# Designing a minibinder against MraZ

Our target was the transcriptional regulator MraZ from Synergistales.

Target sequence: MLMGTCEHRLDSKGRLVLPAKFRSELGSTVVCTVGLDRCVAVYSTDGWEKYLAKLQTLPFAKESARRFMRVVLGSADELPVDGAGRILVGAFLKDYAGLGEQVTIVGVSDHVELWNSERWNAGRDDILKDFESLAEGVGDFGV

Starting binder sequence: MDDDDVFLVNLVLMYLEYRDRVEERGEPVSVARFRRAFERYEEKHGGFKDLALRQAFVEAFLQ

This is the structural model for those sequences.
């Protein structure tokens, strides 16, 4: 189970050290793609296969499924973890998430997320917090 | 990647998180609750620009 938060720097070539606590679960190859609220999602190869299987359970209509999968798969990058425990974050994902010099790295059960540290520290969007409250059954319920 | 792509990705990933949480509690997905969250998200973020894409999402996830 991936959990915890830490902060690292993105080097001048776009490489990011993955914390040791995440590397054993992520393995020597990871898959990176677009994540929720403009983060980069990082999966082990096993986690990526489970994520793809979960996506296939969604109630997509054909056109919206094709568009969503084009975005997620088209943005996906399979990256080796080098001998120093680093991954090379490509320009597209770096730009999508606005990754600057400081990156916040968060374990979220089955994957890791890479966030712009300033945006992470400023807090998540209020509407996402409201959505999470509805998912937990707090707030509006049908009376 | 355009604004509608980002909007679609966020909505689908929010749906997955919602579904996972309620299923973990042994509860069914409530279409009505997710629809309300979708409508609030649209109000804040301006909604889909491509109305055909919006309709496809609504038919798949909110019916």
């Amino acid at each position: 189970m991936l959990m915890g938060t830490c902060e690292h720097r993105l080097d001048s070539k776009g490489r990011l050290v993955l914390p040791a606590k995440f590397r054993s679960e992520l393995g020597s190859t990871v898959v990176c793609t677009v994540g929720l609220d403009r983060c980069v999602a990082v999966y082990s190869t096993d986690g990526w296969e489970k994520y793809l299987a979960k996506l296939q359970t969604l109630p997509f209509a054909k056109e919206s499924a094709r568009r969503f999968m084009r975005v997620v798969l088209g943005s996906a990058d399979e990256l080796p973890v080098d001998g120093a425990g680093r991954i090379l974050v490509g320009a597209f994902l770096k730009d999508y998430a606005g990754l600057g010099e400081q990156v916040t790295i968060v374990g979220v059960s089955d994957h890791v997320e890479l966030w712009n540290s300033e945006r992470w520290n400023a807090g998540r969007d209020d509407i996402l917090k409201d959505f999470e409250s509805l998912a937990e059954g707090v707030g509006d319920f049908g009376v | 990647m355009d604004d509608d792509d980002v909007f679609l990705v966020n909505l689908v990933l929010m749906y997955l998180e919602y579904r996972d949480r309620v299923e973990e509690r042994g509860e069914p997905v409530s279409v009505a609750r997710f629809r309300r969250a979708f409508e609030r998200y649209e109000e804040k973020h301006g909604g889909f620009k491509d109305l055909a894409l919006r309709q496809a999402f609504v038919e798949a996830f909110l019916q």

All structures and outcomes here were computed rather than measured, with each gain or loss in binding reflecting how a predictive model judged the interface.

## 1. Position 45

We began with tyrosine in place of His45, in the binder's second helix, and the modelled interface held steady. Both rings carry a polar group, and both made a hydrogen bond to target Asp125. Tyrosine apparently just did the same job, so the starting design remained our baseline.

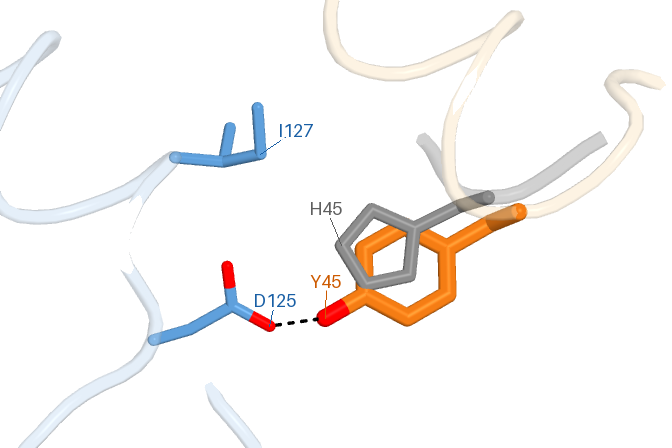
Tyrosine (orange) in place of binder His45 (gray), with target Asp125 and Ile127 (blue). These views use one predicted model apiece and draw its polar contacts as dashes; the text follows the consensus of the predictions, so the two can differ.

## 2. Positions 10 and 13

Over in the binder's first helix came aspartate in place of Asn10 and histidine in place of Leu13. This candidate outperformed the baseline in silico.

Like the asparagine, Asp10 lay against target Leu36 and hydrogen-bonded to the backbone of Asp37. Binder Leu13 had touched target Gly35, Leu36 and Tyr51, whereas histidine both leaned on Tyr51 and hydrogen-bonded to it. That bond plausibly helped, although the changes were not tested separately. Both were carried forward.

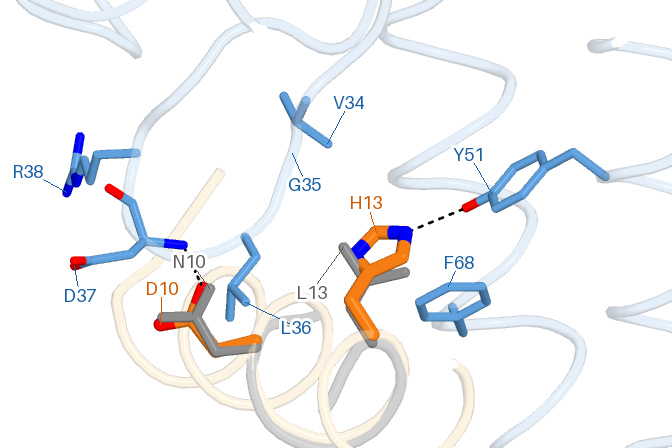
Histidine in place of binder Leu13 and aspartate in place of Asn10, with target residues including Leu36, Asp37 and Tyr51.

## 3. Positions 5 and 8

What about proline in place of Asp5 and phenylalanine in place of Leu8, earlier in that helix? The modelled interface deteriorated sharply, and neither was kept.

Binder Asp5 had formed a salt bridge with target Arg67 and rested on Val71; uncharged proline only grazed the valine. Phenylalanine kept the leucine's contact with target Phe68 but exchanged Arg67 for Phe60 and Ser64. Binder Asp2 lost its bridge to that arginine too, so abandoning the arginine may explain much of the damage.

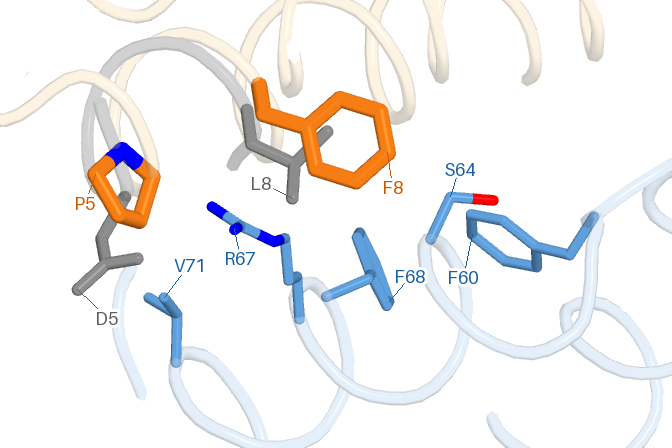
Phenylalanine in place of binder Leu8 and proline in place of Asp5, with target Phe60, Ser64, Arg67, Phe68 and Val71.

## 4. Positions 9 and 18

With isoleucine in place of Val9 and phenylalanine in place of Tyr18, both in the first helix, the binder underperformed in silico and the baseline stood.

Isoleucine met the same target residues as valine, Val34 and Val71. Phenylalanine, however, failed to keep the tyrosine's contacts with target Leu134 and Ala135, and binder Arg21 and Arg25 also let go of that alanine. This end of the interface may have loosened, though we could not rule out an effect of the isoleucine.

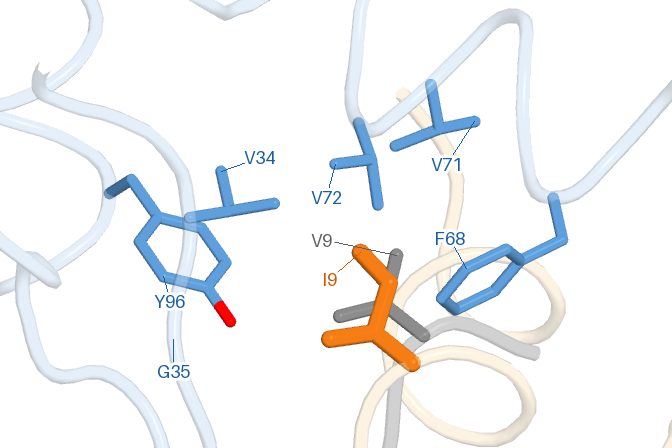
Isoleucine in place of binder Val9, with target residues including Val34, Phe68 and Val71.

## 5. Positions 10 and 17

Next, the binder's first helix received asparagine in place of Asp10 and arginine in place of Glu17. The modelled interface was essentially unchanged, and we retained the baseline.

The restored asparagine made the same contacts as aspartate, hinting that His13 had mattered more in the earlier pair. Where glutamate had brushed target Leu36, arginine bridged to Glu113 but also approached Arg124, so attraction and repulsion may have cancelled.

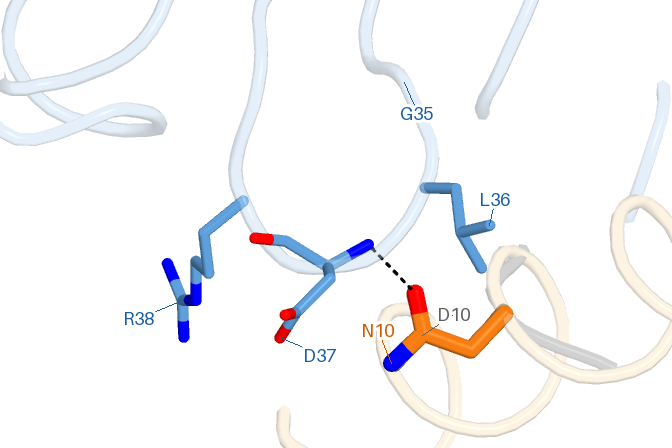
Asparagine in place of binder Asp10, with target Gly35, Leu36, Asp37 and Arg38.

## 6. Positions 37 and 53

Then came isoleucine in place of Ala37 in the binder's second helix, with methionine in place of Leu53 in the third. The modelled interface improved, and both joined the baseline.

Alanine had scarcely reached target Leu134, while the larger isoleucine settled against both Leu134 and Phe131. Methionine lay along target Arg67, as leucine had. Salt bridges also appeared from binder Arg21 and Arg40 to target Glu132 and Asp130, respectively. Fuller cover of a hydrophobic patch was a reasonable explanation, but the credit belonged to the pair.

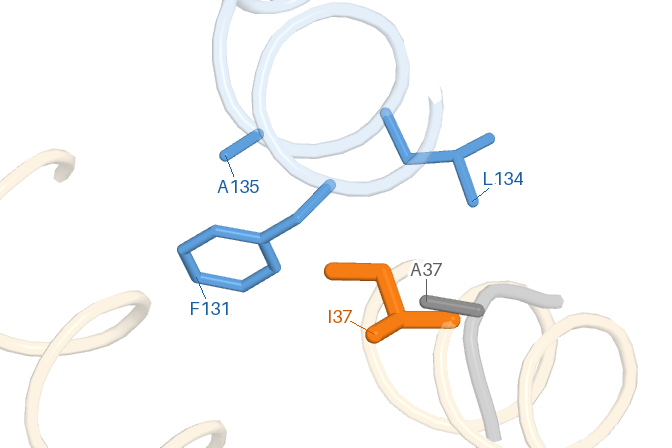
Isoleucine in place of binder Ala37, with target Phe131, Leu134 and Ala135.

## 7. Position 21

Phenylalanine in place of Arg21, in the binder's first helix, matched the baseline in silico and was not adopted. The salt bridge to target Glu132 gave way to ring packing against Glu132 and Ala135, while binder Arg25 lost its hold on target Ala135 and Glu136. It looked like an even trade.

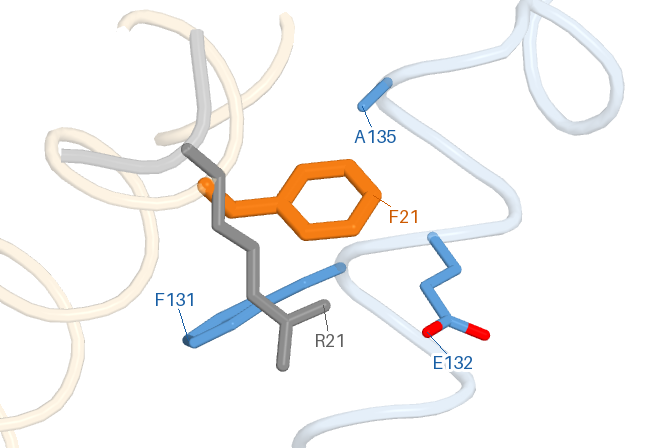
Phenylalanine in place of binder Arg21, with target Phe131, Glu132 and Ala135.

## 8. Positions 8 and 33

This candidate had tryptophan in place of Leu8 in the first helix and isoleucine in place of Arg33 in the second. It underperformed in silico and was set aside.

Like phenylalanine before it, tryptophan touched target Phe60, Ser64 and Phe68 but left Arg67. Isoleucine could not reproduce the arginine's hydrogen bond to the backbone of target Leu134, and only skimmed Ala135 and Val138. Either loss could have mattered.

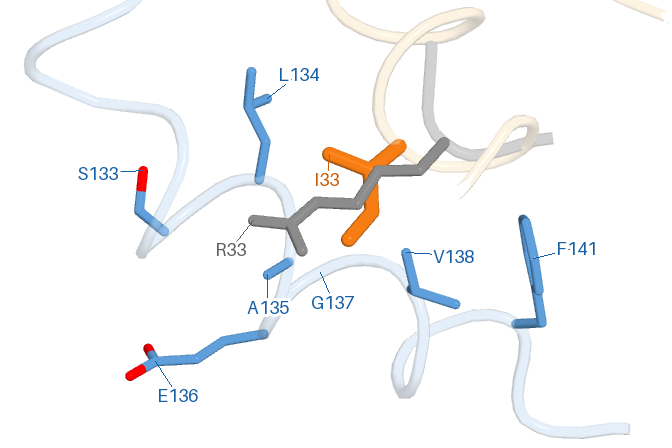
Isoleucine in place of binder Arg33, with target residues including Leu134, Ala135 and Val138.

## 9. Positions 13 and 53

With phenylalanine in place of binder His13 and tryptophan in place of Met53, the modelled interface deteriorated markedly, so the baseline stayed.

Phenylalanine kept the histidine's neighbours, target Gly35, Tyr51 and Phe68, and added Leu36, but could not hydrogen-bond to the tyrosine. Tryptophan touched target Glu63 as well as Arg67. Touching more of the target was evidently not enough: the missing bond, the added bulk, or both may have outweighed it.

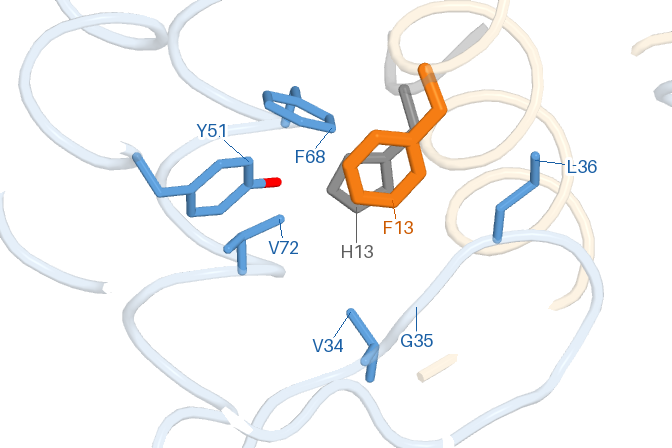
Phenylalanine in place of binder His13, with target residues including Gly35, Leu36, Tyr51 and Phe68.

## 10. Position 56

In the binder's third helix came a single change, aspartate in place of Ala56. The candidate outperformed the baseline in silico and replaced it.

Alanine had offered just a backbone hydrogen bond to target Ser64. Aspartate nestled against target Lys62, Glu63 and Ser64, hydrogen-bonding to the backbone of the latter two and to the serine side chain. A target helix begins there, and a carboxylate suits the exposed backbone NH groups at a helix's start, which probably explained the gain.

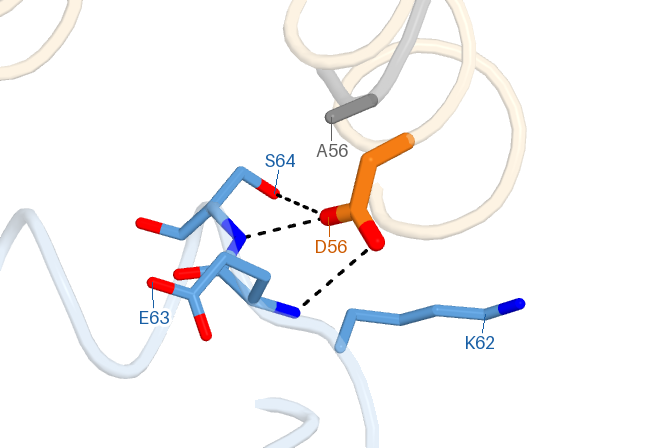
Aspartate in place of binder Ala56, with target Lys62, Glu63 and Ser64.

## 11. Position 17

Lysine in place of binder Glu17 left the modelled interface much as it was, and we kept glutamate. By now the glutamate rested on target Phe131; lysine preserved that contact and added Leu36. Neither formed a salt bridge, which may be why reversing the charge mattered so little.

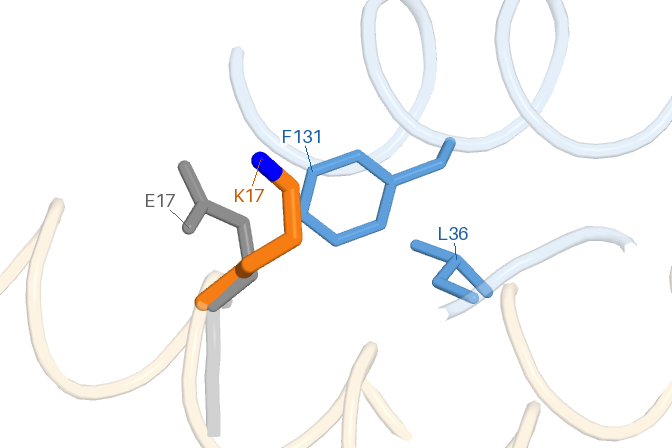
Lysine in place of binder Glu17, with target Leu36 and Phe131.

## 12. Positions 8 and 60

What about phenylalanine in place of binder Leu8, now with glutamate in place of Ala60 in the third helix? This candidate underperformed badly in silico and was dropped.

Leucine had lain against target Ser64 and Arg67, and alanine against Lys62. The altered binder could not be placed reliably, leaving no new contacts to explain the result. Every candidate with an aromatic residue at position 8 had fared poorly, though always alongside another change.

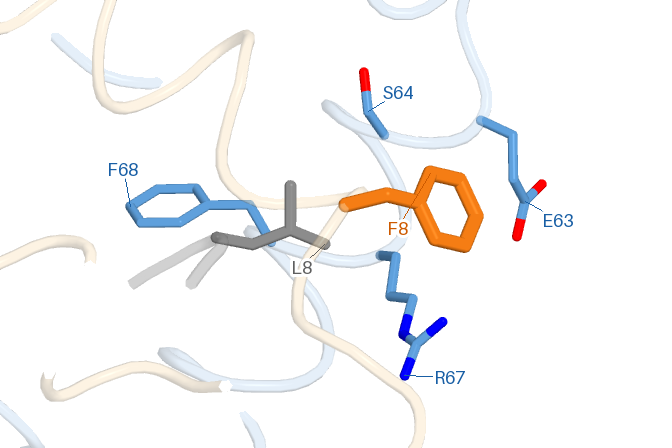
Phenylalanine in place of binder Leu8, overlaid on the baseline's pose, with target Glu63, Ser64, Arg67 and Phe68.

## 13. Position 4

At the start of the binder's first helix came proline in place of Asp4. The modelled interface deteriorated, so aspartate stayed.

The aspartate had only brushed target Arg67, and proline found no lasting partner. Among other shifts, salt bridges vanished from binder Asp2 to target Arg67 and from binder Lys44 to target Asp126. Removing a negative charge or stiffening the backbone may have disturbed the binder's acidic tip.

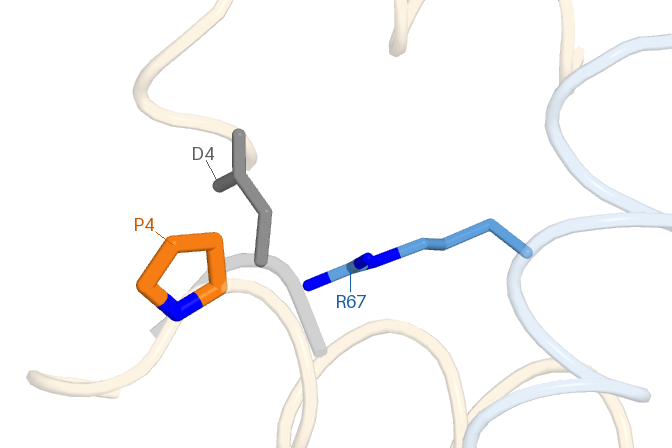
Proline in place of binder Asp4, with target Arg67.

## 14. Position 36

Lysine in place of Arg36, in the binder's second helix, made no appreciable difference in silico and was not carried forward. Both long, positive side chains leaned on target Leu134, a contact that apparently did not require arginine in particular.

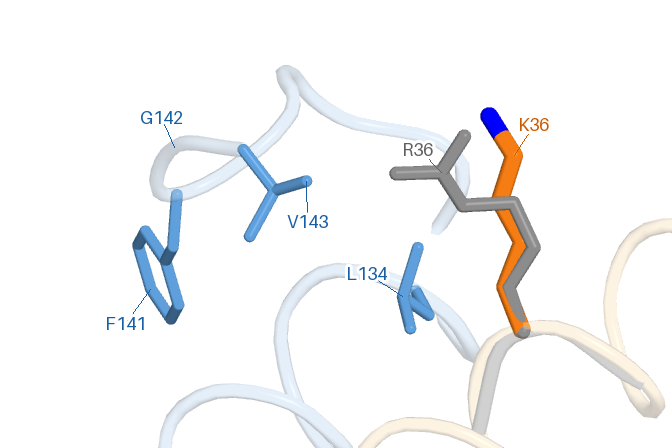
Lysine in place of binder Arg36, with target Leu134, Phe141, Gly142 and Val143.

## 15. Positions 16 and 57

Isoleucine in place of Leu16 in the first helix, together with tryptophan in place of Phe57 in the third, gave a binder that underperformed in silico. We kept neither.

Leucine had spanned target Lys54 and Leu58, but isoleucine reached only Leu58. Tryptophan, despite its size, hardly met target Ser64, where phenylalanine had rested. A poorer fit at either site could have been responsible.

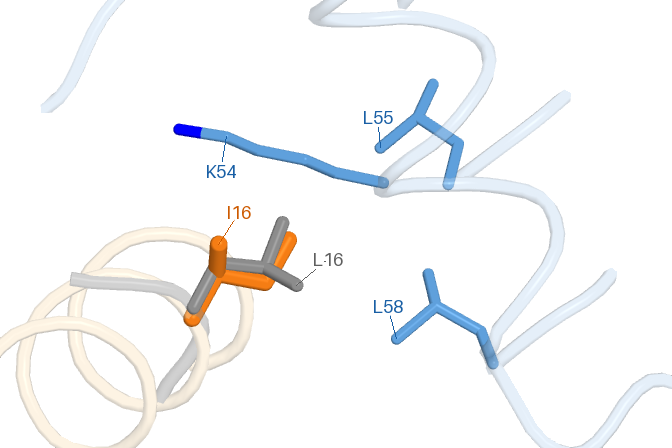
Isoleucine in place of binder Leu16, with target Lys54, Leu55 and Leu58.

## 16. Position 16

With glutamine in place of binder Leu16 as the sole change, the modelled interface deteriorated severely, and leucine stayed. No dependable arrangement of the complex emerged, so the new contacts were unknown. A polar amide was presumably a poor substitute for leucine against target Leu58 and the hydrocarbon stem of Lys54.

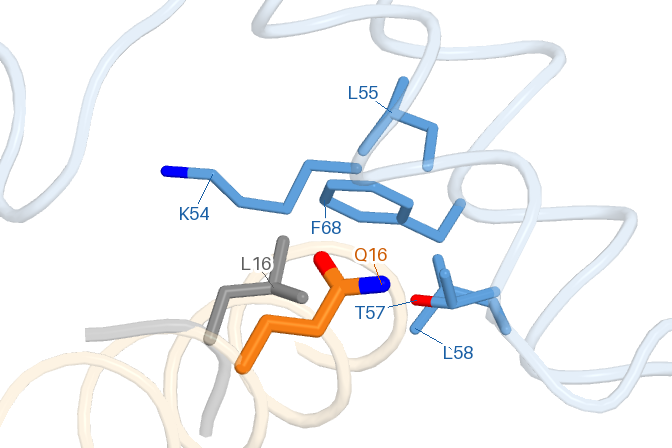
Glutamine in place of binder Leu16, overlaid on the baseline's pose, with target residues including Lys54 and Leu58.

## What this target wants from a binder

The best design was candidate 10, carrying Asp10, His13, Ile37, Met53 and Asp56. It far outperformed the starting design in silico, and its interface was predicted with confidence.

Final binder sequence: MDDDDVFLVDLVHMYLEYRDRVEERGEPVSVARFRRIFERYEEKHGGFKDLAMRQDFVEAFLQ

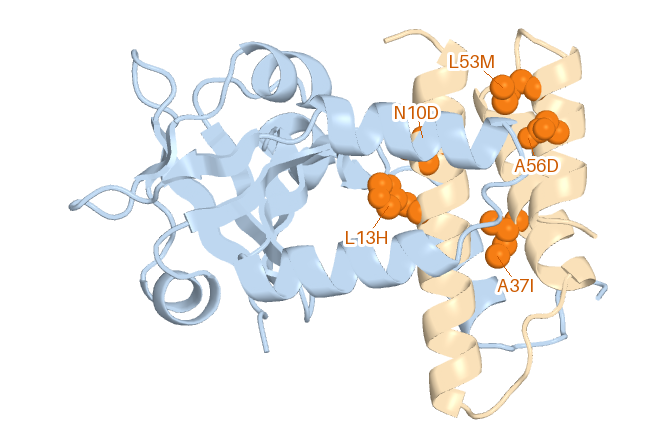
The final complex, with the target pale blue, the binder pale orange and side chains that differ from the start as orange spheres.

So what did the predictions favor? The binder's first helix presented a hydrophobic face, with Val9, Val12, Met14 and Leu16 covering target residues such as Val34, Leu36, Leu58 and Phe68. The evidence was clearest for leucine at 16. Alongside them, the preferred designs had a ring able to hydrogen-bond to target Tyr51 at binder position 13, and a larger aliphatic side chain at 37 against target Phe131 and Leu134, though each arrived in a pair.

The predictions also favored well-placed acids: binder Asp2 and Asp5 beside target Arg67, and binder Asp56 at the start of a target helix, the only gain traced to a single change. Binder positions 17, 21, 36 and 45 tolerated the alternatives tried.

They argued against glutamine at binder position 16 and proline in the acidic tip. More tentatively, since these came with other changes, they also discouraged aromatic bulk at 8 and the loss of polar groups at 13, 18 and 33.